The target is bacterial glutaredoxin 2, a member of a family of small thiol redox proteins. Its site combines a helical stretch, bearing both acidic and nonpolar side chains, with a nearby strand and loops rich in charged residues.

Target sequence: MGSTFLILYSKPGCHLCEGLQEKLTQVNQPKFILEIRDITTREDWFAVYQYEIPVLCQKLQDREKPLPRLSPRASVKQLEQMLQKYLI

The binder is a nanobody (VHH) that starts as: EVQLVESGGGLVQPGRSLTLSCAASGFITDDDAMGWYRQAPGKQRELVAAIRRGRTHYADSVKGRFTISRDNAKNSIYLQMNSLRPEDTALYYCAARTLGDDIRTYWGQGTQVTVSS

Folding the sequences together gives this model.
């Protein structure tokens, strides 16, 4: 009965990040709680992710599991399929 | 697993310098991020400096005074702290963020730096 938690590392003005975030809002299954992390607000996130965003991870108790990158052209259905395959 | 051990903290007068060291055990590569954080009483822990693949980042409050470096052969990072100020007083933590199949963050126990007349 645990909740699934996702993290999206992002920043304002990142069009690829905005696109992925919009698709995530349209996912019906699986259910998850999404945390958006604006890397410009934390130096440690910026240091790691400034050249990598968007990065989508599953948040676990003491680690984060990076999820596969999808094409910016991927559909919401393809995103749902990826999540169903890779979430643990 | 990764274990991190900090050293080099102490009591110093304003304007003086200190060098902190952090020795890592376990599997760490240049692709993993390492850094220094600090926590002053009553404040949240904040990033001081980070290094990954030779790229460095600094908090605005320490730019020009602190330098992070990494010695991959010794599996260690260092923080050279020059022109120390009372507001630099804090418990300094070494951290490593491993960026492989899973992302994990490891913390040291901390080393105290006190800058006081």
């Amino acid at each position: 009965m645990g909740s699934t938690f996702l993290i999206l590392y992002s920043k304002p003005g990142c069009h690829l990040c905005e696109g992925l975030q919009e698709k995530l809002t349209q996912v019906n299954q699986p259910k998850f709680i999404l945390e958006i992390r604006d890397i410009t607000t934390r130096e440690d996130w910026f240091a790691v992710y400034q050249y990598e965003i968007p990065v989508l991870c599953q948040k676990l108790q003491d680690r984060e599991k990076p999820l596969p990158r999808l094409s910016p052209r991927a559909s919401v259905k393809q995103l749902e399929q990826m999540l169903q395959k890779y979430l643990i | 697993e990764v274990q991190l051990v900090e050293s080099g903290g102490g009591l110093v007068q304003p304007g003086r310098s200190l060098t902190l060291s952090c020795a890592a055990s376990g599997f760490i590569t240049d692709d993993d991020a390492m850094g220094w954080y600090r926590q002053a009483p009553g404040k949240q822990r904040e990033l001081v400096a980070a290094i990954r693949r030779g790229r460095t980042h600094y908090a605005d409050s320490v730019k020009g005074r602190f330098t992070i470096s990494r010695d991959n052969a010794k599996n260690s990072i260092y923080l050279q702290m020059n022109s120390l100020r009372p507001e630099d007083t804090a418990l300094y933590y070494c951290a490593a963020r491993t960026l492989g199949d899973d992302i994990r963050t490891y913390w040291g126990q901390g080393t105290q730096v006190t800058v006081s007349s």

All structures and binding outcomes here are predictions, with no affinity measurements behind them. Residues are numbered sequentially along each chain, not by an antibody scheme. At the outset, the binder's framework and CDR2 lie against the helical stretch, while CDR3 reaches the strand around target E64. Each mutant is compared with the baseline, the best design so far.

The first mutant carries R97->I and D102->E in CDR3. R97 hydrogen-bonds to target Y9 and Y49 and pairs with E64, while D102 forms a salt bridge with target R63. Predicted binding is improved, and both mutations enter the baseline. E102 keeps the bridge, whereas I97 only grazes target V48. The arginine's polar contacts seem dispensable, but the contacts do not explain the gain.

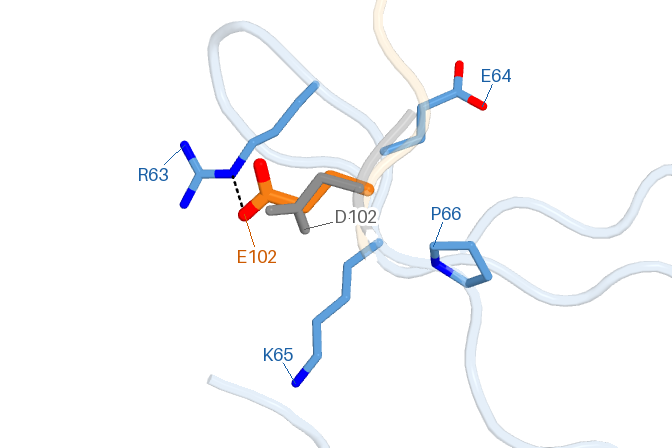
D102->E beside target R63 to P66, with the old side chain gray, the new one orange and target residues blue. The close-ups each come from a single predicted structure, whose polar contacts are dashed; only those that persist from model to model count as bonds in the text.

H57->Y and I97->L alter a CDR2 histidine resting on target F46 and A47, and the isoleucine near target V48. The calculation strongly disfavors the pair. The mutant cannot be placed reliably on the target, so there are no contacts to show which mutation is responsible.

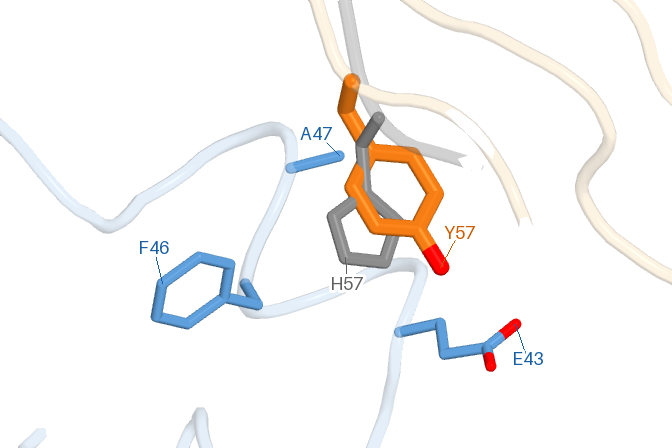
H57->Y near target E43, F46 and A47.

L99->F, D101->E and E102->F come together in CDR3. L99 lies against target V48, D101 skims K65 and P66, and E102 pairs with R63. The result is a large predicted gain, and all three are carried forward. F99 covers target V48 and Y49, E101 forms a salt bridge with K65, and F102 settles against target L60, R63, K65 and I88. Elsewhere, binder H57 gains a hydrogen bond to target E43, while binder R52 loses its bridge to E52 and R104 its packing on R63. The rings probably bury more nonpolar surface and the longer acid reaches the lysine, though their shares cannot be separated.

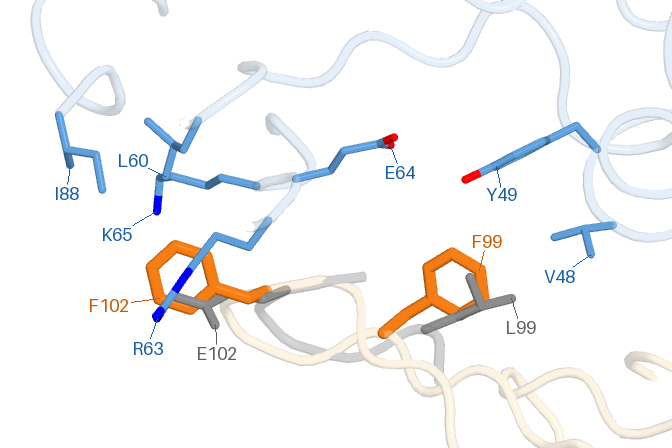
E102->F and L99->F with target V48, Y49, L60, R63, K65 and I88.

Another mutant combines A50->S and R53->E in CDR2 with F102->N. A50 brushes target A47, R53 pairs with target E52, and F102 covers the patch around target L60 and I88. Predicted binding is greatly reduced, and no dependable binding geometry emerges. Repulsion from E52 and loss of the ring are both plausible causes.

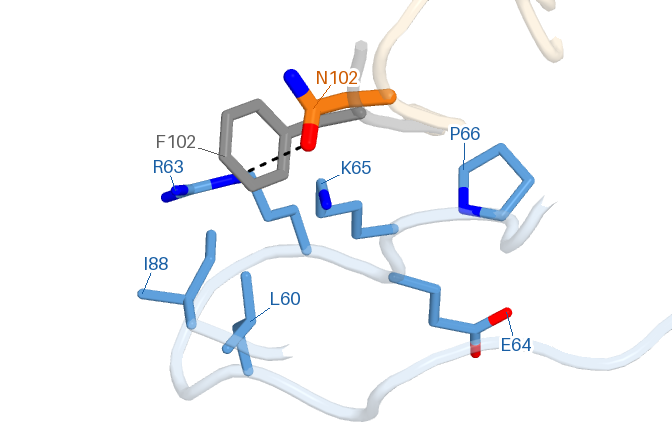
F102->N among target L60, R63, K65 and I88.

R52->Y and A59->G both fall in CDR2. R52 hydrogen-bonds to the backbone of target V48 and leans on E52, while A59 has marginal contact with target E43. This is a much poorer predicted binder. Y52 packs against V48 and E52 without the hydrogen bond, and G59 remains peripheral. Binder H57 loses its hold on target E43, F99 leaves target Y49, and binder D60 nears the like-charged E43, suggesting that the interface has shifted.

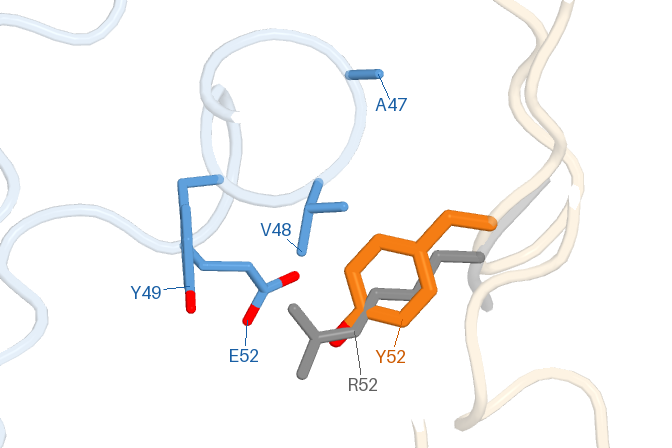
R52->Y beside target A47, V48, Y49 and E52.

R52->I replaces the same arginine, together with G100->W at a CDR3 glycine that scarcely meets target P66. A large predicted loss follows. I52 only skims target A47 and V48, and W100 makes no more of P66 than glycine does. The missing hydrogen bond is a likely cost, and replacing glycine may also strain the loop.

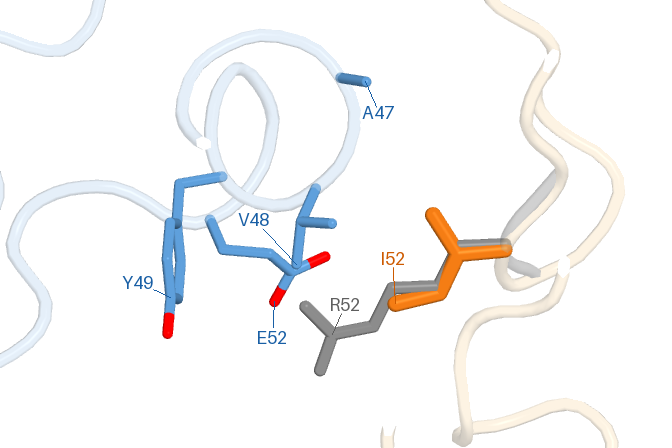
R52->I with target A47, V48, Y49 and E52.

With I97->T and E101->Q, the residues changed are one grazing target V48 and one bridging to target K65. The mutant is strongly disfavored by the calculation. T97 has no stable contact, and Q101 only brushes K65 and P66. Binder Y37 gains packing on target D44, while H57 loses it on E43. Glutamine has glutamate's length without its charge, so the lost salt bridge is a reasonable suspect, though T97 may contribute.

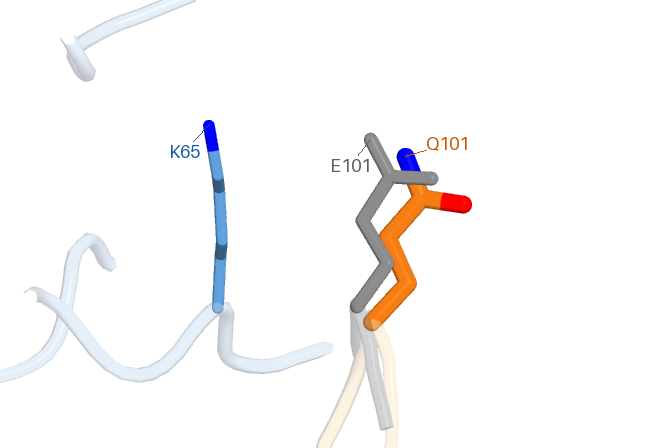
E101->Q next to target K65.

R55->W, H57->N and R104->D span CDR2 and CDR3. R55 rests on target Y51, H57 hydrogen-bonds to target E43 and packs against E43, F46 and A47, and R104 sits near the like-charged target R63. Predicted binding is reduced. W55 stays on Y51, D104 forms a salt bridge with R63, and N57 keeps A47 but trades E43 and F46 for a hydrogen bond to target Q50. Losing the ring at 57 may outweigh the better charge match.

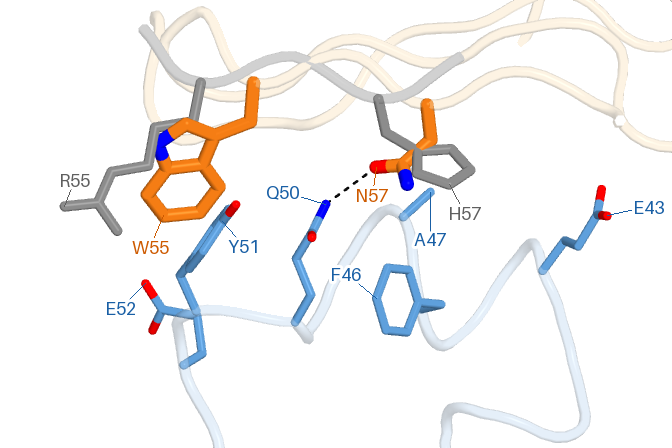
H57->N and R55->W with target E43, F46, A47, Q50 and Y51.

E101->D and F102->E restore earlier residues at the positions that engage target K65 and the L60 and I88 patch. The calculation gives a large predicted loss. D101 hardly reaches K65, E102 engages only target R63, and binder R52 slips off target E52. Since F99 is still present, the baseline evidently owes much to E101, F102 or both.

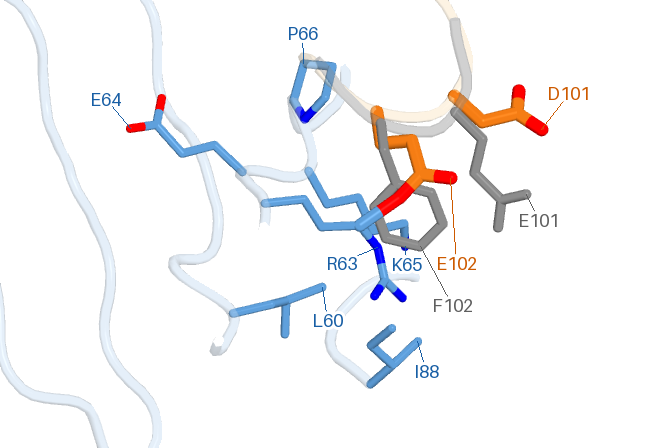
F102->E and E101->D near target L60, R63, K65, P66 and I88.

R55->Y and H57->V change the residues lying on target Y51 and on target E43, F46 and A47, respectively. The pair makes a far poorer predicted binder. Y55 retains Y51 and V57 retains F46 and A47, but the hydrogen bond to E43 is gone. Binder D60 also approaches that acid, and F99 loses target Y49. Nonpolar packing alone appears insufficient at 57, although Y55 may share the blame.

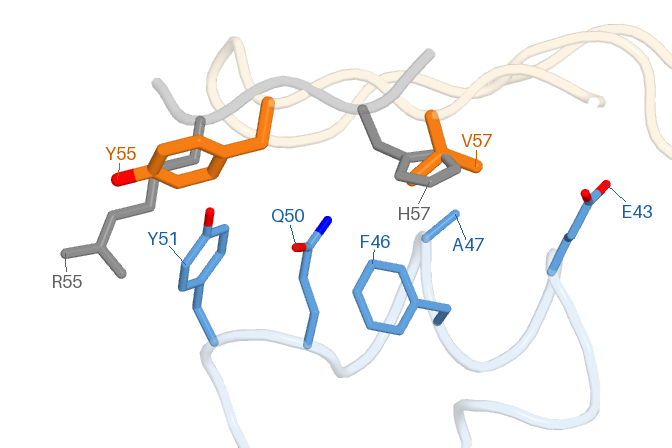
H57->V and R55->Y beside target E43, F46, A47 and Y51.

A50->Y enlarges a residue just touching target A47, while F102->D replaces the ring on target L60, R63, K65 and I88. Predicted binding falls sharply, with no trustworthy arrangement of the complex. Tyrosine may crowd the helix, and aspartate probably cannot cover the surface that the ring occupies.

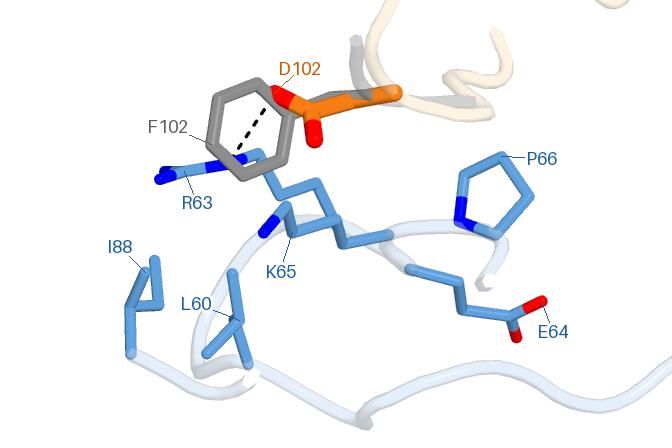
F102->D with target L60, R63, K65 and I88.

R55->Y, at the contact with target Y51, is next paired with I103->N. In CDR3, I103 makes a backbone-to-backbone hydrogen bond with target E64 and packs against E64 and P66. The calculation heavily disfavors this mutant. Both new residues preserve those contacts, although binder R52 and H57 lose packing on target E52 and E43. The local contacts do not explain the result, but burying a polar amide against proline may be costly.

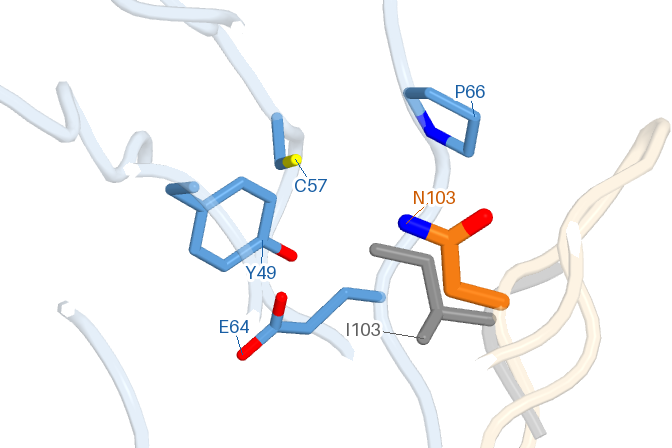
I103->N among target Y49, C57, E64 and P66.

H57->Y returns, now with R104->E. The histidine engages target E43, F46 and A47, and the arginine lies close to target R63. The mutant is a better predicted binder and becomes the baseline. Y57 keeps both the packing and the hydrogen bond to E43, while E104 makes no persistent contact. Relief of charge repulsion, a larger ring or both could account for the gain. Tyrosine's acceptance here casts suspicion on its earlier partner, I97->L, though the surrounding sequence differs.

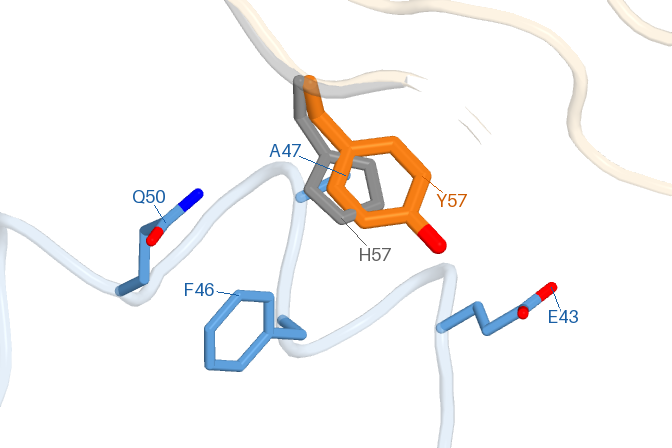
H57->Y beside target E43, F46, A47 and Q50.

R52->K and I103->L exchange the arginine bonded to the backbone of target V48 and the isoleucine lying on target E64 and P66. Predicted binding is much reduced. K52 forms a salt bridge with target E52 in place of the backbone bond, L103 keeps the isoleucine's contacts, and binder F99 loses target Y49. Positive charge alone may not substitute for arginine at 52, or the branching of isoleucine may matter at 103.

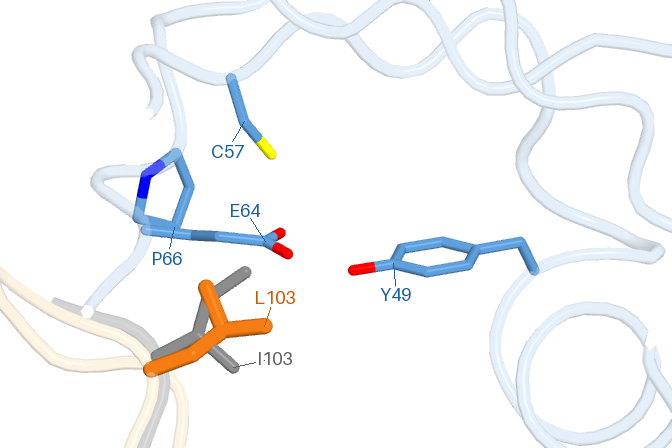
I103->L with target Y49, C57, E64 and P66.

R52->M, Y57->F and G100->W change the hydrogen-bond donors to target V48 and E43, along with the glycine near target P66. The outcome is a predicted loss. M52 still packs against target E52 and F57 against E43, F46 and A47, while W100 remains marginal. Binder E104 gains a bridge to target R63, and framework L47 leaves target E43. The vanished hydrogen bonds at 52 and 57 offer a likely explanation.

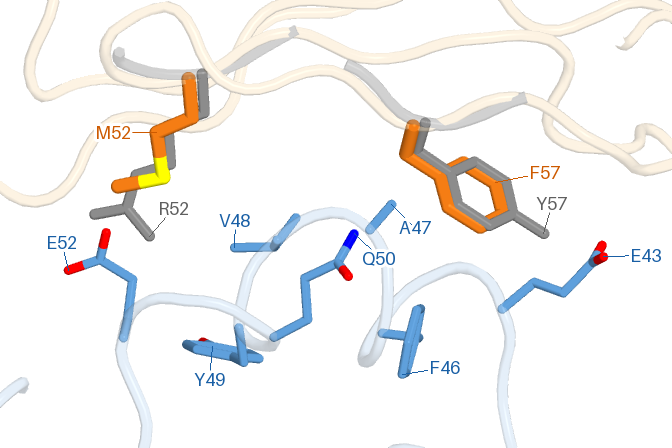
Y57->F and R52->M near target E43, F46, A47, V48 and E52.

T56->A shortens a CDR2 residue that skims target Q50, and F102->E replaces the ring on target L60, R63, K65 and I88. The mutant is a far poorer predicted binder, and its position on the target is uncertain. Loss of the ring is the likelier cause, in keeping with the other replacements of F102, though A56 cannot be cleared.

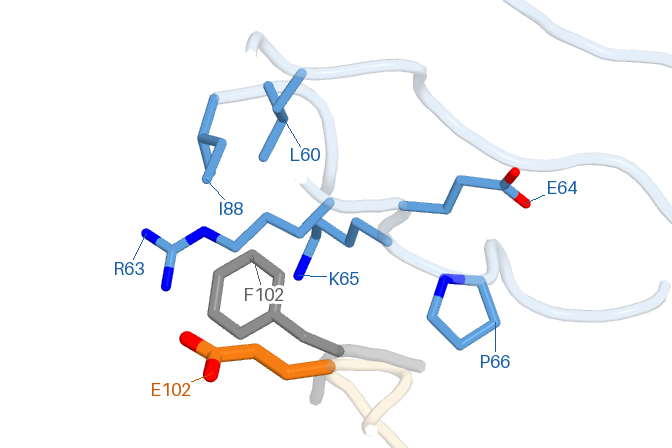
F102->E, superimposed on the baseline's pose, among target L60, R63, K65 and I88.

The best design overall carries H57->Y, R97->I, L99->F, D101->E, D102->F and R104->E. It is a far better predicted binder than the starting nanobody, and its interface is modelled with confidence.

Final sequence: EVQLVESGGGLVQPGRSLTLSCAASGFITDDDAMGWYRQAPGKQRELVAAIRRGRTYYADSVKGRFTISRDNAKNSIYLQMNSLRPEDTALYYCAAITFGEFIETYWGQGTQVTVSS

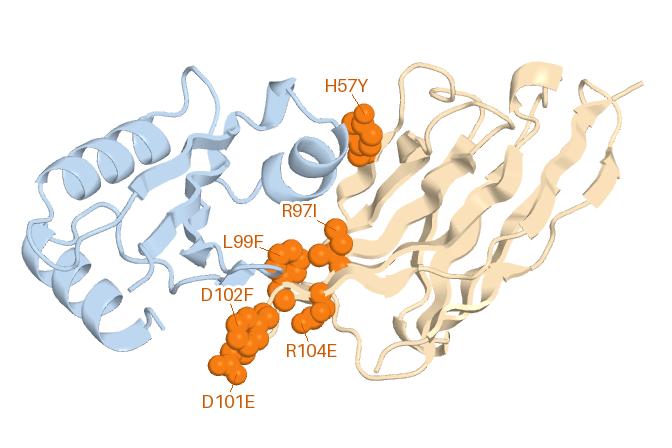
The final complex, with the target pale blue, the binder pale orange and the side chains that differ from the start as orange spheres.

The predictions favor a binder that holds the helical stretch and the strand together, although no mutation is tested alone and each preference is an inference. In CDR3, they favor phenylalanine at 102 over target L60, R63, K65 and I88, another at 99 on target V48 and Y49, and glutamate at 101, with the length and charge to pair with target K65. Isoleucine is preferred at 97 and at 103, where the backbone bonds to target E64. In CDR2, position 57 is best served by a ring that can also hydrogen-bond to target E43, while arginines at 52, 53 and 55 meet the target's V48 backbone, E52 and Y51, respectively. Framework L47 adds packing on target E43. The changes to avoid, by the same predictions, are polar or acidic residues at 102, a shorter or neutral side chain at 101, and loss of the hydrogen bonds at 52 and 57. Added bulk at 50 or 100 appears only in disfavored mutants, and a positive charge at 104, beside target R63, is probably best left out.